User: Which surface does this nanobody cover on its target, a DUF2796 domain-containing protein from Alphaproteobacteria?

Target: MIAIFVSAASLLASAQGHAHVHGHAELALALDAQGGLYVEFATPMDNVYGFEREPRTDAERAHVDQVNATLTDASAWLDLGRAECTFEPGEIETESDHGHGNLRVTLTASCEDADRMNVNLENLFTHFAGLEEVDLVVLSPTQQQGFELSPSSPSVRIGR

Starting nanobody: QVQLVESGGGLVQAGGSLRLSCAASGFTPLVWRMEWYRQAPGKEREGVATIYVTGHGTRYADSVKGRFTISRDNAKNTVYLQMNSLKPEDTAVYYCNVRAMTDGPGFEDYWGQGTQVTVSA

Predicted starting complex, target first:
Amino acid sequence: MIAIFVSAASLLASAQGHAHVHGHAELALALDAQGGLYVEFATPMDNVYGFEREPRTDAERAHVDQVNATLTDASAWLDLGRAECTFEPGEIETESDHGHGNLRVTLTASCEDADRMNVNLENLFTHFAGLEEVDLVVLSPTQQQGFELSPSSPSVRIGR
Amino acid sequence: QVQLVESGGGLVQAGGSLRLSCAASGFTPLVWRMEWYRQAPGKEREGVATIYVTGHGTRYADSVKGRFTISRDNAKNTVYLQMNSLKPEDTAVYYCNVRAMTDGPGFEDYWGQGTQVTVSA
């Protein structure tokens, strides 16, 4: 019997090489048939903090707190247009190893009118000048859509 | 339930080519992305290539750009890594990874068992 254990500690190893391209981040929106929405935003720490290590000074700690407050508040960066989504507070996980660090934000919401969803990341790009491109995937049980968003092209229509 | 099976590894001389495959089965999930990782002896596992489920974008580690190509066959639910101009430094165990949401909220990582690639000088 060969037991392959993927423990909570394995999260440290998986974050080291994944999508670690400075200036690039990933965003997934998963919709269900009842208007439930799950969001995951993943990025190298540098794109949002400006460094990829633990903060060392009070100024750096205050900066991290401000960035985290922005990212866990979907209304600050994730404009979904007329989909009328109500978000729960977001959660952040960070991982730093050997001078590389990654950040993941997860959010959940309920959307009254997902058919009218647009995605506009203008505020995200304004908050974080380090972001050059976000690879967006929008998933539902019946369709999948992919987009590359940037400061010069920050929005896309998903619904009608 | 979700199973990932890699194949196509082996021994090749420097300058040669290999094509890795990762076949996924047992999925009913919302797949976000599929990736190849590698781990050389004594080193940490590193990401090699990424393809999003829609095919709209690919990403590569700098060390493999221009030599490796990730692709997907939707009909076979399979992802490929074409590795050209192989170097001894590419010697590693290569792992397939899929990030997907299955039953509950949240994406999770699914891993294959790995396939050995050895590039001789």

Advisor: It covers a face of beta strands, where the target's nonpolar Ala28, Val137 and Leu139 lie among acidic Glu26, Glu40 and Asp135. The binder's CDR loops meet these strands, while its framework reaches nearby target loops. Numbering is sequential along each chain. All structures and binding effects here are computed, not measured.

User: What happens with the binder edits Leu30 to Gly and Glu46 to Leu?

Advisor: Leu30 in CDR1 rests against target Leu139, and framework Glu46 grazes target Gly17. The pair gives a predicted loss, so the start remains the reference, the design to beat. Gly30 only brushes target Leu139 and Gln144, as Leu46 does target Asp97. Lost leucine packing may contribute, but neither edit is isolated.

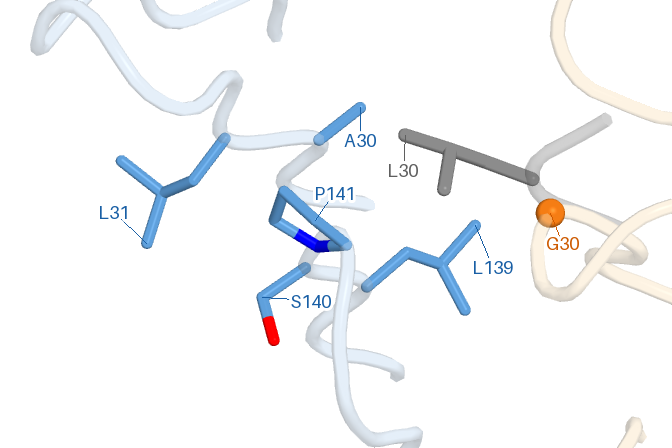
Leu30 to Gly, with the old side chain gray, the new residue orange and target residues, including Leu139, blue. The close-ups each come from a single predicted structure, whose polar contacts are dashed; only those that persist from model to model count as bonds in the text.

User: And Val31 to Tyr with Gly47 to Ser?

Advisor: Val31 in CDR1 lightly contacts target Leu139, and framework Gly47 skims target Gly17. By the model, this variant is far less likely to bind. It has no reliable placement, perhaps because one of the larger side chains lacks room.

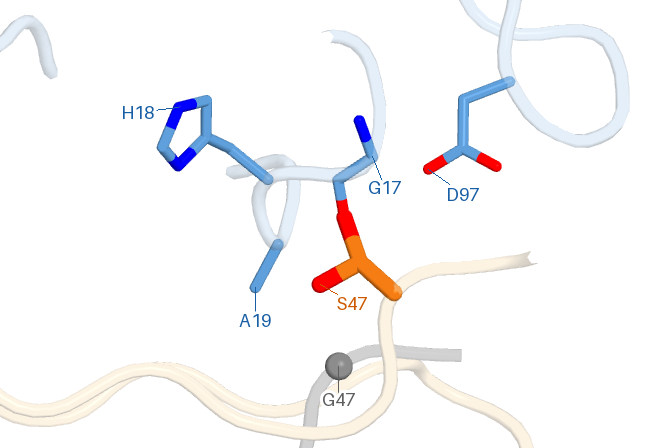
Gly47 to Ser beside target Gly17, His18 and Ala19.

User: What about Leu30 to Asn with Gly106 to Pro?

Advisor: Leu30 leans on target Leu139, while Gly106 in CDR3 hardly reaches target Tyr38. A predicted gain makes this the reference. Asn30 keeps the Leu139 contact, binder Pro105 and Pro106 both settle against Tyr38, and binder His56 gains a hydrogen bond to target Asp135. Proline may steady the loop against the aromatic ring, though either edit could be responsible.

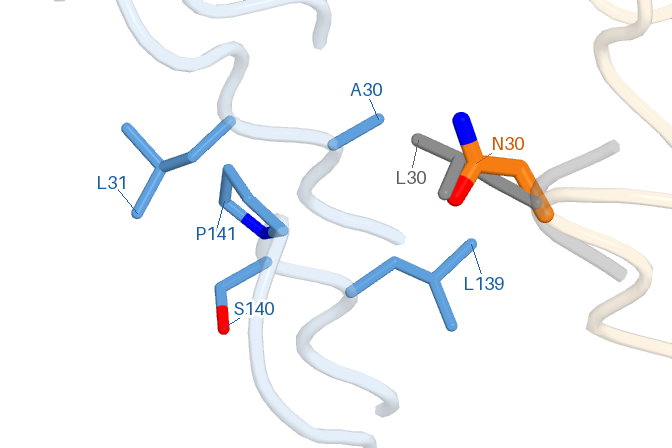
Leu30 to Asn near target Leu31, Leu139 and Pro141.

User: How does Phe107 to Gly fare?

Advisor: Phe107 in CDR3 nestles among target Ala28, Tyr38, Glu40 and Leu139. The predicted loss is large. No dependable binding arrangement emerges, suggesting that the ring anchors CDR3 by covering this largely nonpolar patch.

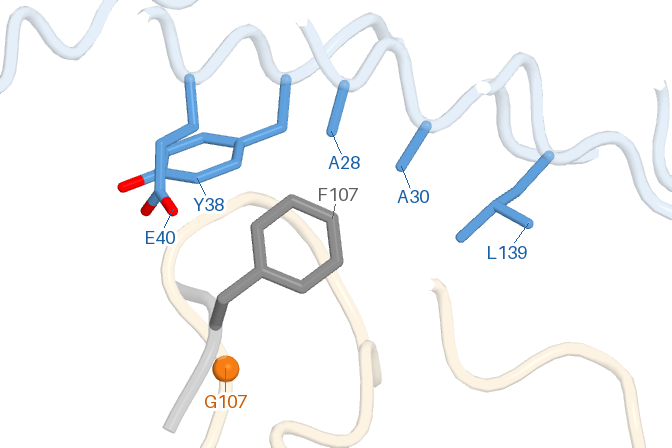
Phe107 to Gly, overlaid on the earlier pose, with target Ala28, Tyr38 and Leu139.

User: And Phe107 to Tyr with Asp109 to Gly?

Advisor: Phe107 covers that same patch, and Asp109, also in CDR3, brushes target Ser14 and Ala15. Together the edits bring a large predicted loss. The complex is too uncertain to inspect. Burying tyrosine's hydroxyl could be costly, but so could losing the aspartate.

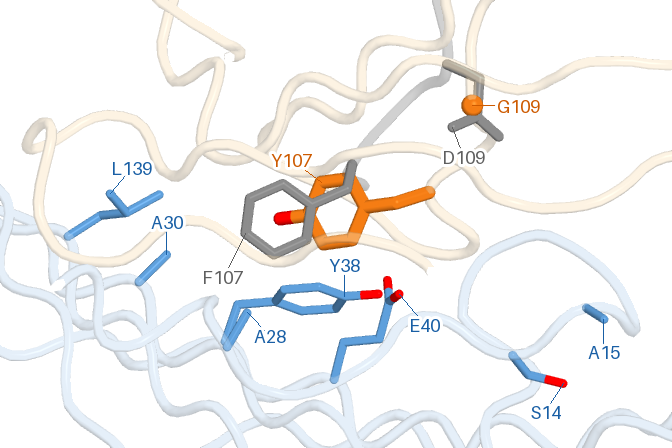
Phe107 to Tyr and Asp109 to Gly, with target Ser14, Ala15, Tyr38 and Leu139.

User: What does Thr54 to Ile do?

Advisor: Thr54 in CDR2 lies along target Gln144, Gln145 and Gly146. The model makes binding much less likely. Ile54 meets target Val137, Gln144 and Gln145, but the binder shifts, losing framework contacts with target Gly17 and His18. The bulkier, nonpolar side chain probably fits only at the expense of contacts elsewhere.

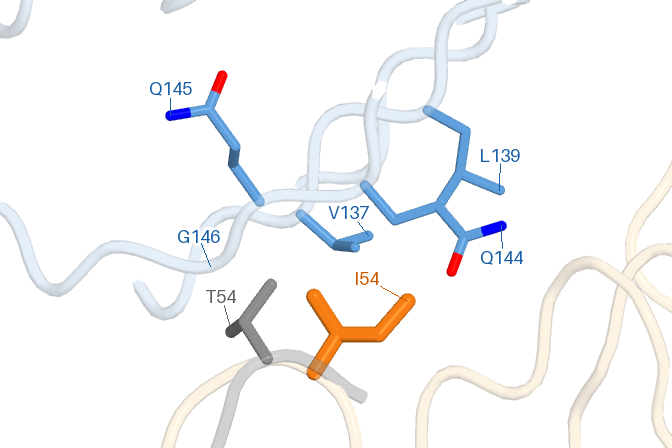
Thr54 to Ile beside target Val137, Gln144 and Gly146.

User: What about Asp109 to Gly alone?

Advisor: Asp109 has only faint contact with target Ser14 and Ala15. Even so, a large predicted loss follows, with no trustworthy pose. The contacts don't explain it. Since this edit is enough by itself, its earlier pairing says little about Tyr107.

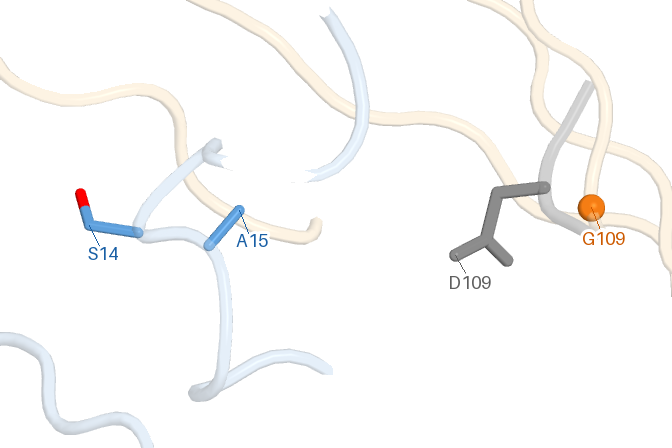
Asp109 to Gly near target Ser14 and Ala15.

User: And Gly47 to Gln with Asp109 to Ile?

Advisor: In the reference, Gly47 shares a backbone hydrogen bond with target Gly17, and Asp109 grazes target Ser14 and Ala15. Binding is far less likely, by the model, and the binder's position is unresolved. Glutamine might disturb the backbone pairing, though replacing Asp109 could suffice.

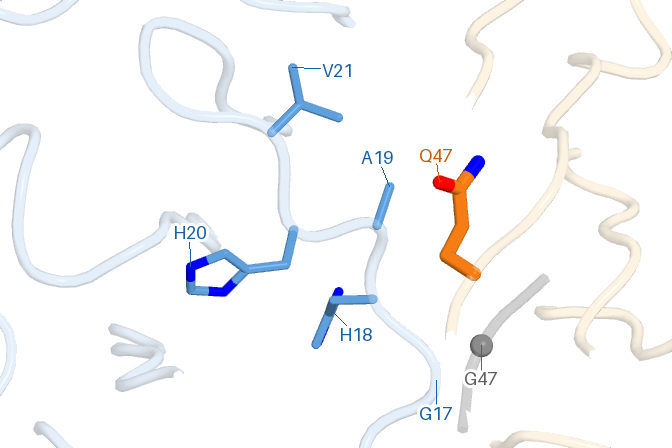
Gly47 to Gln beside the target stretch from Gly17 to Val21.

User: What comes of Pro29 to Arg with Glu46 to Arg?

Advisor: Pro29 in CDR1 has no consistent target partner, and Glu46 skims target Gly17. This round yields a predicted gain, and both edits join the reference. Arg29 hydrogen-bonds to the backbone of target Pro141, while Arg46 forms a salt bridge with target Asp97 and touches target His100. A positive charge plausibly suits that aspartate better, but the credit cannot be divided.

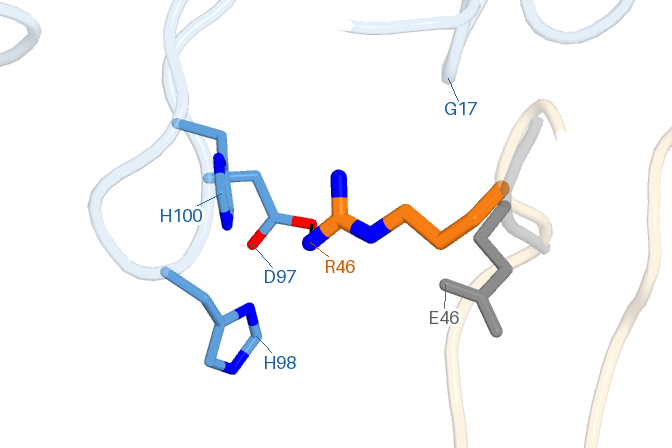
Glu46 to Arg with target Asp97, His98 and His100.

User: How about Thr50 to Val with Phe107 to Trp?

Advisor: Thr50 in CDR2 lightly touches target His18, Ala19 and Glu26, and Phe107 occupies the patch around target Ala28. The result is a large predicted loss. Val50 has no stable contact. Trp107 keeps the patch and adds target Ala30, but the pose moves and binder Trp32 loses target Leu27 and Glu40. The larger ring may displace the binder, although valine could also matter.

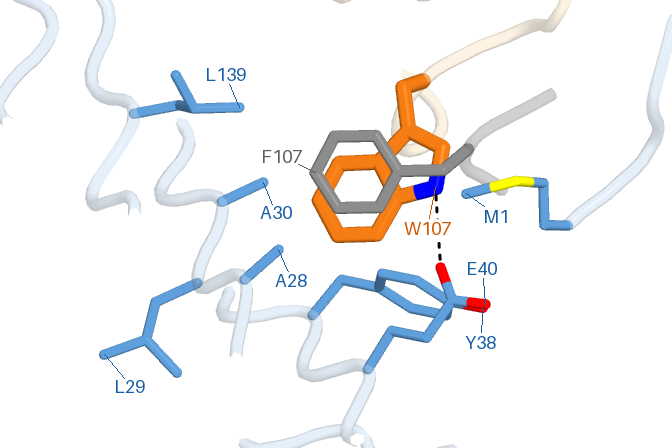
Phe107 to Trp among target Ala28, Ala30, Tyr38 and Leu139.

User: And Gly47 to Arg with Asp109 to Phe?

Advisor: Gly47 bonds to the backbone of target Gly17, and Asp109 now sits against target Ser14 and Ala15. The model finds this variant much less likely to bind and cannot place it reliably. Either bulky replacement might crowd that target loop.

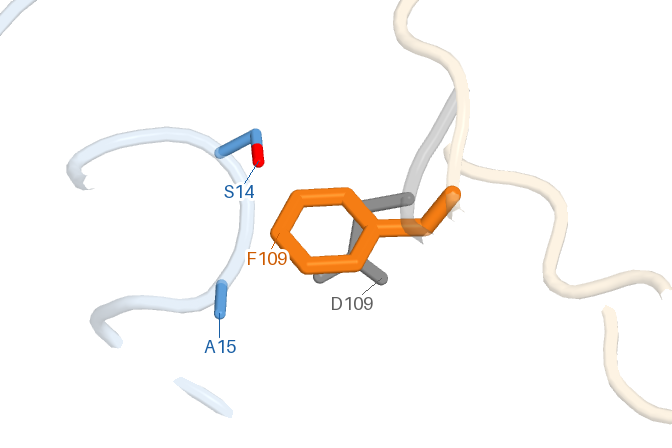
Asp109 to Phe, overlaid on the earlier pose, with target Ser14 and Ala15.

User: What about Val53 to Leu with Phe107 to His?

Advisor: Val53 in CDR2 contacts target Gln144, and Phe107 lies by target Tyr38 and Leu139. There is a large predicted loss, with no clear arrangement. Histidine may be too polar for the patch, but leucine's share is unknown.

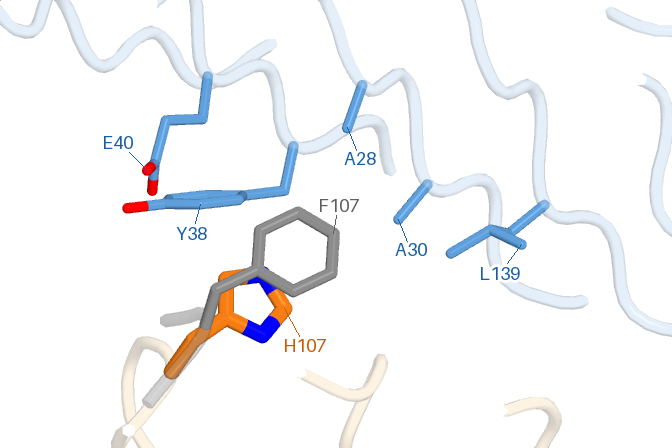
Phe107 to His, overlaid on the earlier pose, with target Ala28, Tyr38 and Leu139.

User: And Asn97 to Arg with Pro106 to Arg?

Advisor: Within CDR3, Asn97 makes no lasting target contact, while Pro106 rests on target Tyr38. Binding becomes far less likely in the model. No contacts can be trusted, though two long, charged side chains might disrupt the loop's shape.

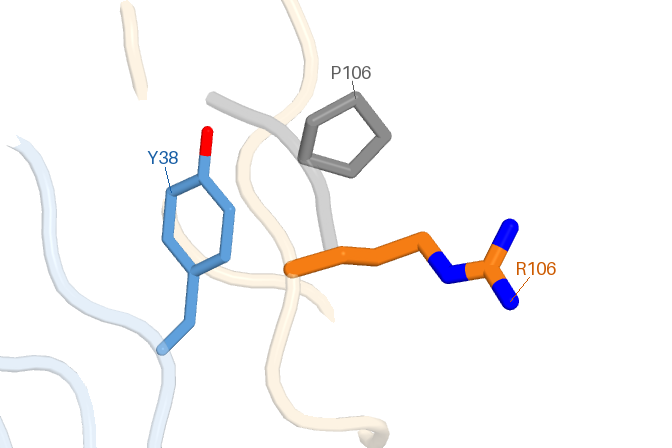
Pro106 to Arg beside target Tyr38.

User: What does Asp109 to Ala do?

Advisor: Asp109 lies against target Ser14 and Ala15. Trimming it causes a large predicted loss and leaves the pose uncertain. Since alanine fares like glycine, added flexibility alone is an unlikely explanation. The carboxylate may help organize CDR3.

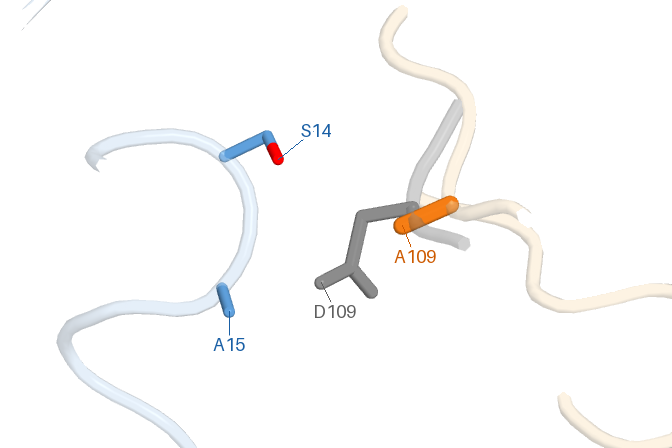
Asp109 to Ala, overlaid on the earlier pose, with target Ser14 and Ala15.

User: How about Phe107 to Glu with Asp109 to Asn?

Advisor: Phe107's partners include target Glu40 and Leu139, and Asp109's are target Ser14 and Ala15. This round brings a large predicted loss, without a credible placement. Glu107 could repel target Glu40, so asparagine's own effect remains open.

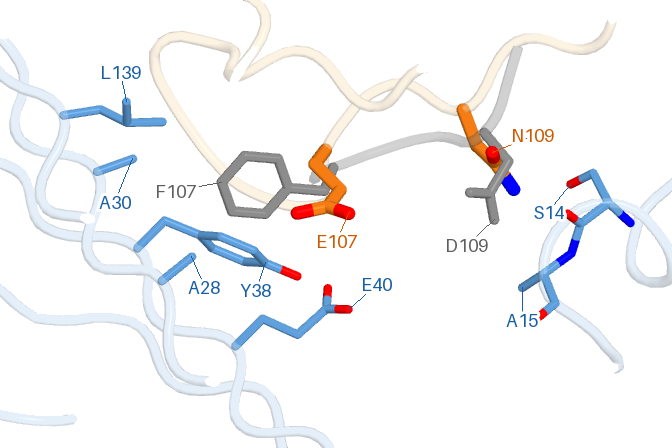
Phe107 to Glu and Asp109 to Asn, overlaid on the earlier pose, with target Ala15, Glu40 and Leu139.

User: And Asn30 to Tyr?

Advisor: In the current reference, Asn30 only grazes target Leu139. The variant is more likely to bind, by the model, and becomes the reference. Tyr30 spreads across target Ala30, Leu31, Leu139, Ser140 and Pro141, hydrogen-bonding to the Leu31 backbone. Binder Arg29 also gains contacts with target Thr142 and Gln144. The ring probably fills space that asparagine leaves open.

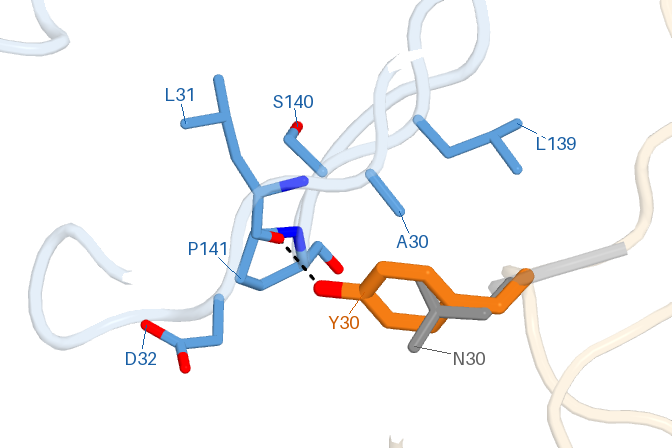
Asn30 to Tyr among target Ala30, Leu31, Leu139 and Pro141.

User: Which design comes out best overall?

Advisor: The one carrying Pro29 to Arg, Leu30 to Tyr, Glu46 to Arg and Gly106 to Pro. It shows a large predicted gain over the start, with a confidently modelled interface.

Final nanobody: QVQLVESGGGLVQAGGSLRLSCAASGFTRYVWRMEWYRQAPGKERRGVATIYVTGHGTRYADSVKGRFTISRDNAKNTVYLQMNSLKPEDTAVYYCNVRAMTDGPPFEDYWGQGTQVTVSA

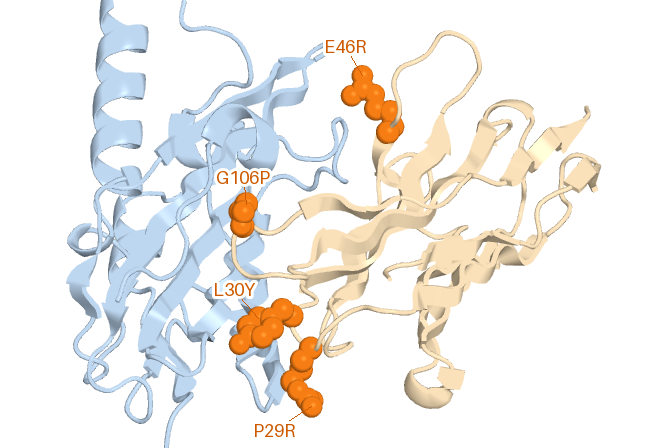
The whole final complex, with the target pale blue, the binder pale orange and side chains that differ from the start as orange spheres.

User: What does this target want from a binder?

Advisor: The predictions favor aromatic rings over the nonpolar parts of its strands, with single edits supporting binder Tyr30 and Phe107. They also favor keeping the small, polar Thr54 and the acidic Asp109. Binder Pro106 against target Tyr38, Arg46 near target Asp97 and Arg29 at target Pro141 look useful, though each arrives in a paired edit.

Some unedited positions also carry the modelled interface. Binder Trp32 and Tyr52 cover target Val137, binder Arg33 and Arg59 pair with target Glu26, and binder Arg99 pairs with target Glu40.

On the binder, the predictions argue most directly against removing the ring at 107, trimming Asp109 or putting isoleucine at 54. Other replacements of Phe107, and side chains added at Gly47, also look risky, but that evidence comes only from combined edits.